Designing a minibinder against a CopC family protein

The target is a copper resistance CopC family protein from Bacillaceae.

Target sequence, possibly a single domain of the protein: MKESTPKEGEVIAQPIQEVTLIFETKVEQTSKITVLNSNGESIPLGNFVIEDDEMWATFLQPLENGDYKVNWTVIGGDGHPIDGHFSFTTS

Starting binder sequence: SELLDFIDEIIEVMKTLPPSEAKKTAFEFYKKLALLAIDQSEEVKEYINIVADVIKEFINAEDIEKAMQELTDELISALKELRKVAIEKELNQ

Every structure and every shift in binding described here comes from computation, not from experiment.

Design 1. Per the model, K56V probably impairs recognition of the target. Lys56, on binder helix 3, hydrogen bonds to the backbone of target Phe48 and rests against target Val49. Valine keeps neither contact, presumably because it is too short and has no side-chain donor. The starting design remains the incumbent, the best so far and the base for the next substitution.

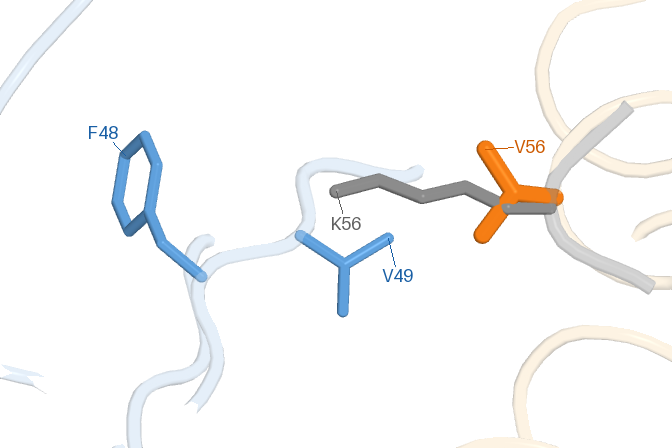
K56V beside target Phe48 and Val49, with the old side chain gray, the new one orange and target residues blue. Throughout, dashed lines are the polar contacts of just the one model drawn; some don't hold up in repeat predictions, and the text doesn't count them.

Design 2. Once F27Y+K31N+I38L+K56T is made, the binder is expected to grip the target far more loosely than the incumbent does. In the incumbent, binder Phe27 lies against target Val49, Glu51 and Glu54, binder Lys31 forms a salt bridge with target Glu54 and leans on target Trp56, and binder Ile38 meets target Gln17. The variant cannot be placed reliably. Losing the salt bridge may contribute, but no single substitution can be blamed.

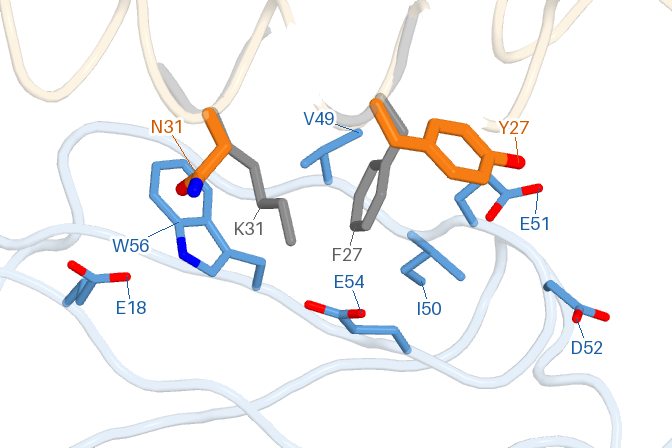
F27Y+K31N laid onto the earlier pose, near target Val49, Glu51, Glu54 and Trp56.

Design 3. By the model's reckoning, the K24Y+F27I+A34V+N60Q variant is a much weaker binder than the incumbent. Binder Lys24 and Asn60 only graze the target, whereas Phe27 makes broad contact and Ala34 sits against target Trp56. No dependable binding arrangement emerges, so the branched replacements at 27 and 34 are only suspects.

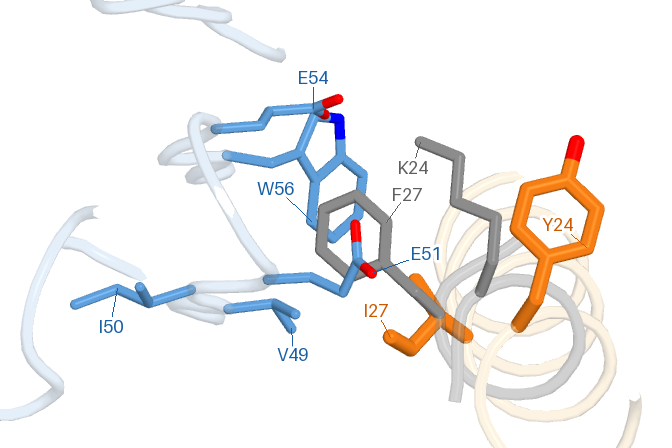
F27I+K24Y near target Val49, Glu51, Glu54 and Trp56.

Design 4. For A52L, the predicted verdict is a large gain. Ala52, on binder helix 3, has no lasting contact with the target, and leucine just reaches target Asn47. So light a touch hardly explains the size of the gain, though leucine might also steady the binder's own helices. A52L is carried forward in the new incumbent.

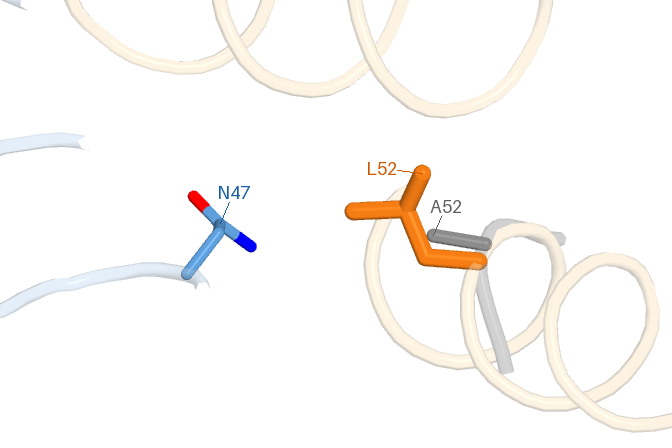
A52L beside target Asn47.

Design 5. In summary, K24F is a predicted setback. Lys24, on binder helix 2, brushes target Glu51, and phenylalanine does the same. The contacts do not separate them, but a positive charge plausibly suits this acidic neighbor better than an aromatic ring. Lys24 stays.

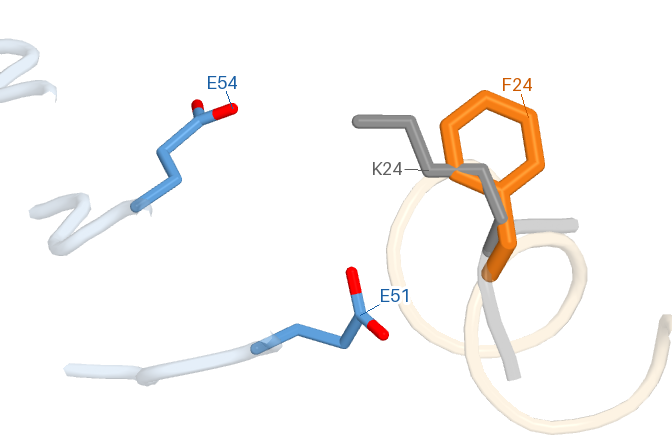
K24F near target Glu51 and Glu54.

Design 6. The model suggests that L35I probably leaves recognition of the target intact. At this helix 2 position, both isomers lie against target Glu18 and Trp56, so the shifted branch appears tolerable. Binder Lys56 also regains a contact with target Val49 that the incumbent lacks. With no clear advantage, the substitution is not kept.

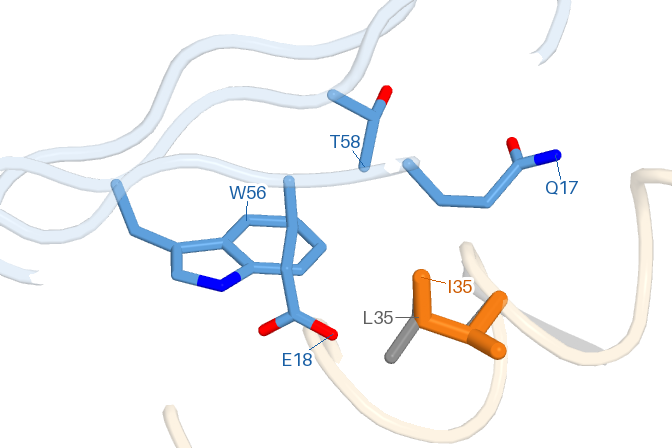
L35I among target Gln17, Glu18, Trp56 and Thr58.

Design 7. With K56L in place, the binder is predicted to hold the target about as tightly as the incumbent does. The hydrogen bond to the backbone of target Phe48 disappears, but leucine settles against target Val49, and binder Leu35 picks up target Gln17. Nonpolar contact may repay the lost bond, a trade the shorter valine did not make in the starting design. The incumbent stands.

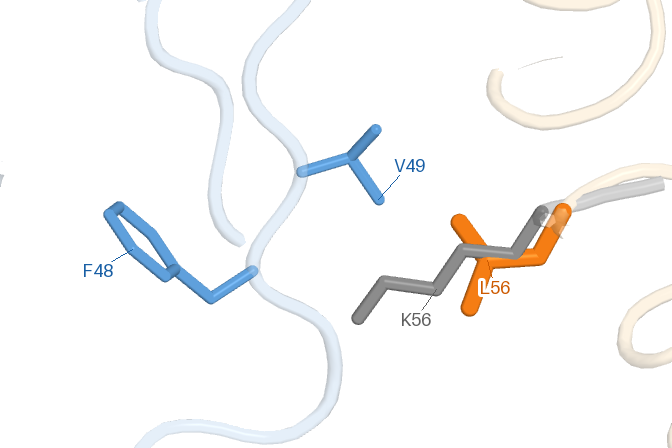
K56L beside target Phe48 and Val49.

Design 8. As modelled, the Y30V variant is a weaker binder than the incumbent. Tyr30, on binder helix 2, hydrogen bonds to target Asn47 and covers target Asn47, Val49 and Trp56, of which valine reaches only Val49. Nearby contacts shift too: binder Lys56 moves its hydrogen bond to target Asn47, and binder Ile59 loses target Val49. A large ring seems necessary to span these strand residues, and Tyr30 stays.

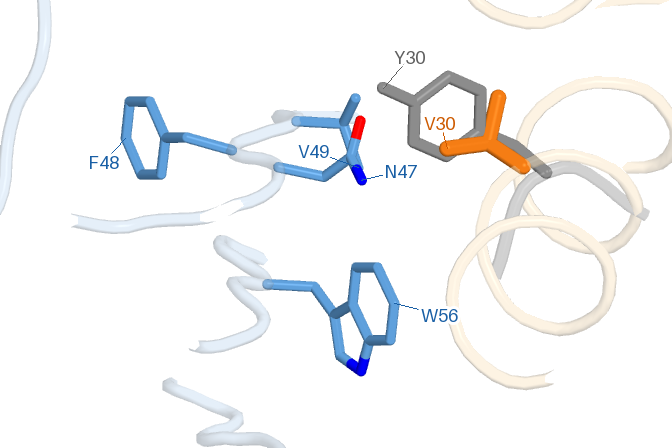
Y30V facing target Asn47, Phe48, Val49 and Trp56.

Design 9. The computed verdict on A26L+D39S+K56N+L82A is neutral. Binder positions 26, 39 and 82 have no persistent target contact before or after. Binder Asn56 gives up lysine's backbone hydrogen bond and only skims target Val49. Elsewhere, binder Asn60 gains a hydrogen bond to target Gln29, while binder Tyr30 loses its bond to target Asn47 and binder Phe27 and Ile59 lose some packing. Gains and losses may cancel, and none of the set is kept.

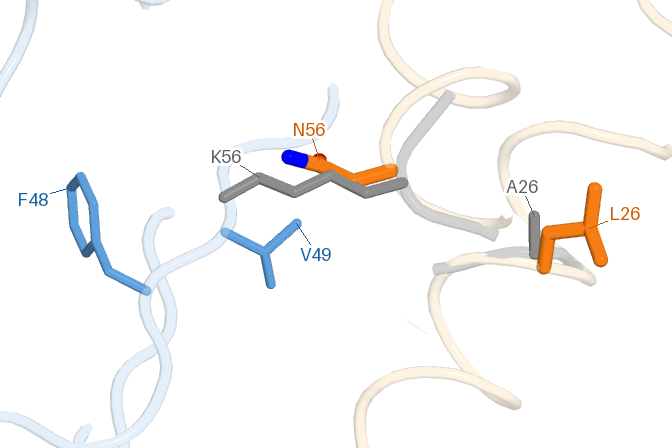
K56N+A26L, with target Phe48 and Val49.

Design 10. A34V amounts to a setback in the prediction. Ala34, on binder helix 2, nestles against target Asn47 and Trp56, and valine touches the same pair. The likely cost is crowding in a space suited to a methyl group, perhaps compounded by valine's lower preference for helices. Alanine is retained.

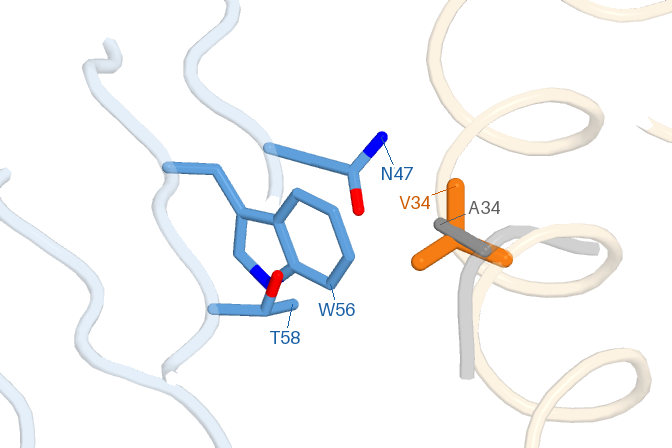
A34V near target Asn47, Trp56 and Thr58.

Design 11. Per the model, N60A probably enhances recognition of the target. Asn60, on binder helix 3, makes only glancing contact with target Gln29 and Ile50, whereas alanine sits against the loop residue Gln29. A small, helix-favoring side chain may fit there without the cost of stripping water from an amide. N60A joins A52L in the incumbent.

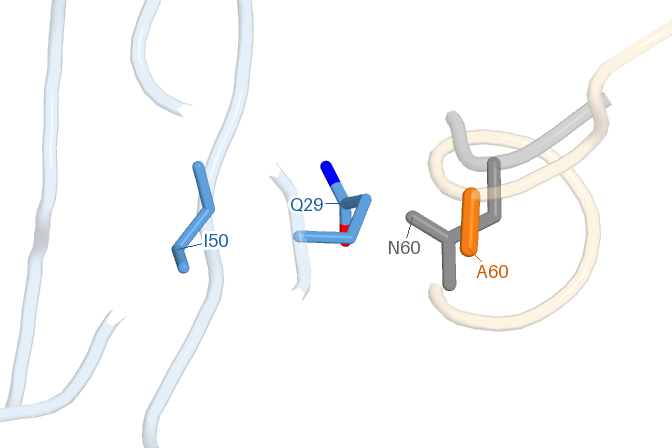
N60A beside target Gln29 and Ile50.

Design 12. After K31Y+L52F+K56E+A60D, the binder's predicted grip is far looser than the incumbent's. It docks differently, and none of the substituted positions keeps a stable contact, so the salt bridge to target Glu54 and the hydrogen bond to target Phe48 are gone. Removing two lysines while adding two acids may be unfavorable near the target's glutamates, although the individual effects cannot be separated.

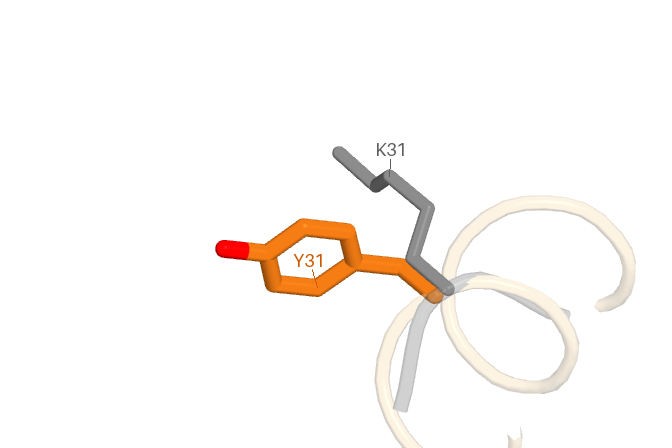
K31Y, with the old binder laid onto the new pose and no target residue close enough to draw.

Design 13. The model rates the F27V+L52F+I59L+A60K variant a far weaker binder than the incumbent. Before the change, binder Phe27 and Ile59 both lie over target Val49 and Glu51, with the ring extending to target Glu54 and Trp56. Afterward, the binder's placement is too uncertain to read contacts from. Losing the ring or enlarging position 60 could each hurt, but neither is tested alone here.

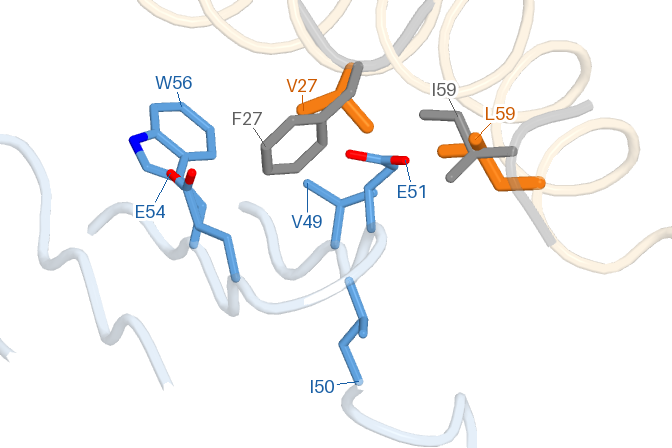
F27V+I59L laid onto the earlier pose, near target Val49, Glu51, Glu54 and Trp56.

Design 14. For E28N, the modelled verdict is neutral. Neither side chain at this helix 2 position engages the target consistently. Binder Lys24 gains a salt bridge with target Glu51, yet the design is no better overall, a reminder that an added contact need not be an advantage. Binder Glu28 stays.

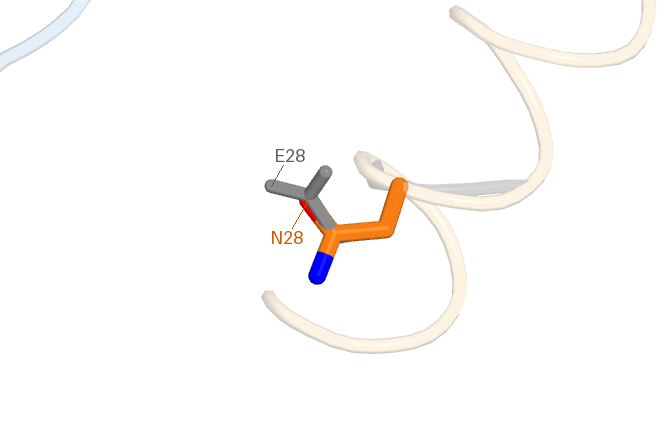
E28N, with no target residue close enough to draw.

Design 15. In short, L35Y is a computed setback. Tyrosine keeps leucine's contacts with target Glu18 and Trp56 and adds a hydrogen bond to Glu18, but binder Ile38 loses touch with target Gln17. Since isoleucine is tolerated here, the bulkier ring may be nudging this part of helix 2 away. Binder Leu35 is retained.

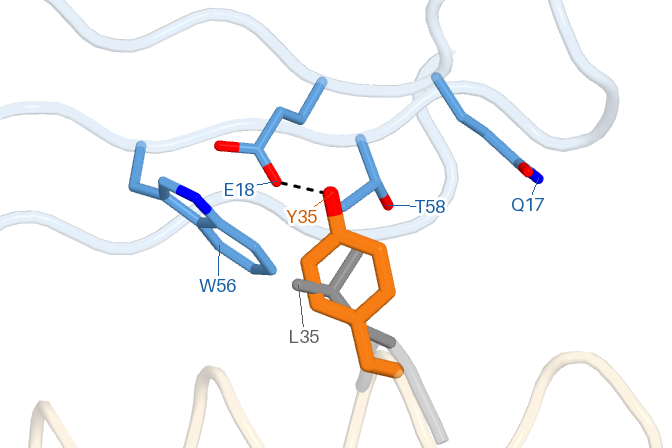
L35Y among target Gln17, Glu18, Trp56 and Thr58.

Design 16. According to the model, A34M probably impairs recognition of the target severely. Binder Ala34 lies against target Trp56, and with methionine there is no trustworthy arrangement of the complex. Together with the milder loss from valine, this suggests that helix 2 passes too close to the target here to accept a larger side chain.

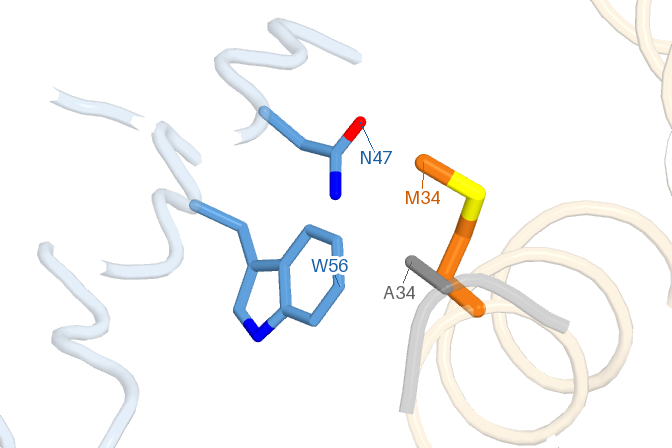
A34M near target Asn47 and Trp56.

Design 17. Once L36F is made, the binder is expected to grip about as tightly as the incumbent does. Although it follows binder Leu35 in sequence, position 36 makes no sustained target contact with either side chain. A helix turns about 100 degrees per residue, so the extra bulk probably points away from the interface. The incumbent is unchanged.

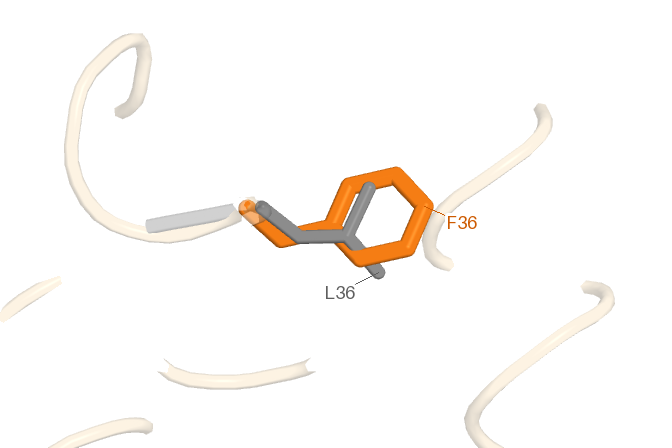
L36F, with no target residue near enough to show.

Design 18. By the model's reckoning, the Y30F+A37L+K56N+I87A variant is a stronger binder than the incumbent. Binder Phe30 loses tyrosine's hydrogen bond to target Asn47 but still covers target Asn47, Val49 and Trp56, and adds target Phe48. Binder Asn49 now hydrogen bonds to target Asn47, which binder Leu37 also just reaches. Binder Asn56 exchanges lysine's backbone bond for faint contacts with target Gln29, Phe48 and Val49, and position 87, on helix 4, stays out of the interface. The ring at 30 appears to matter more than its hydroxyl, but credit belongs to the whole set, which is carried forward.

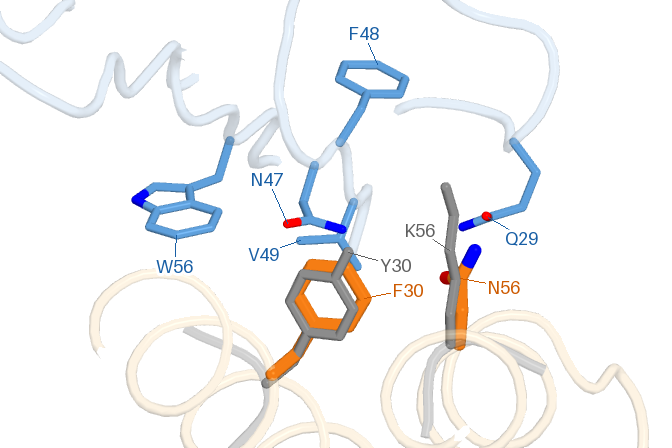
Y30F+K56N with target Gln29, Asn47, Phe48, Val49 and Trp56.

The best design overall is design 18, which carries Y30F+A37L+A52L+K56N+N60A+I87A. It is predicted to bind far better than the starting design, and its interface is modelled with confidence.

Final binder sequence: SELLDFIDEIIEVMKTLPPSEAKKTAFEFFKKLALLLIDQSEEVKEYINIVLDVINEFIAAEDIEKAMQELTDELISALKELRKVAAEKELNQ

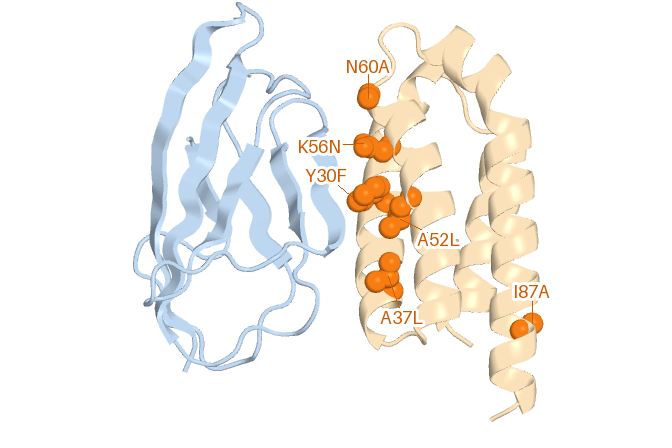
The whole final complex, with the target pale blue, the binder pale orange and side chains that differ from the start as orange spheres.

The predictions favor a binder that covers the target's strand residues Asn47, Val49 and Trp56, chiefly with helix 2. That helix does best with an aromatic ring at 30, alanine at 34, and leucine or isoleucine at 35, and it prefers lysine to phenylalanine at 24, near target Glu51. Binder Phe27, Ile38 and Ile59, and the salt bridge from Lys31 to target Glu54, also look worth keeping, though they are changed only in combinations. On helix 3, the predictions favor leucine at 52 and alanine at 60, while position 56 seems to accept lysine, leucine or asparagine, each of which keeps some touch with the target.

The same predictions argue against enlarging binder position 34, placing valine at 30 or 56, or using tyrosine at 35, where an extra hydrogen bond accompanies a poorer result. They also counsel against replacing Phe27 or Lys31 together with other interface residues, since every such design is predicted to bind far worse.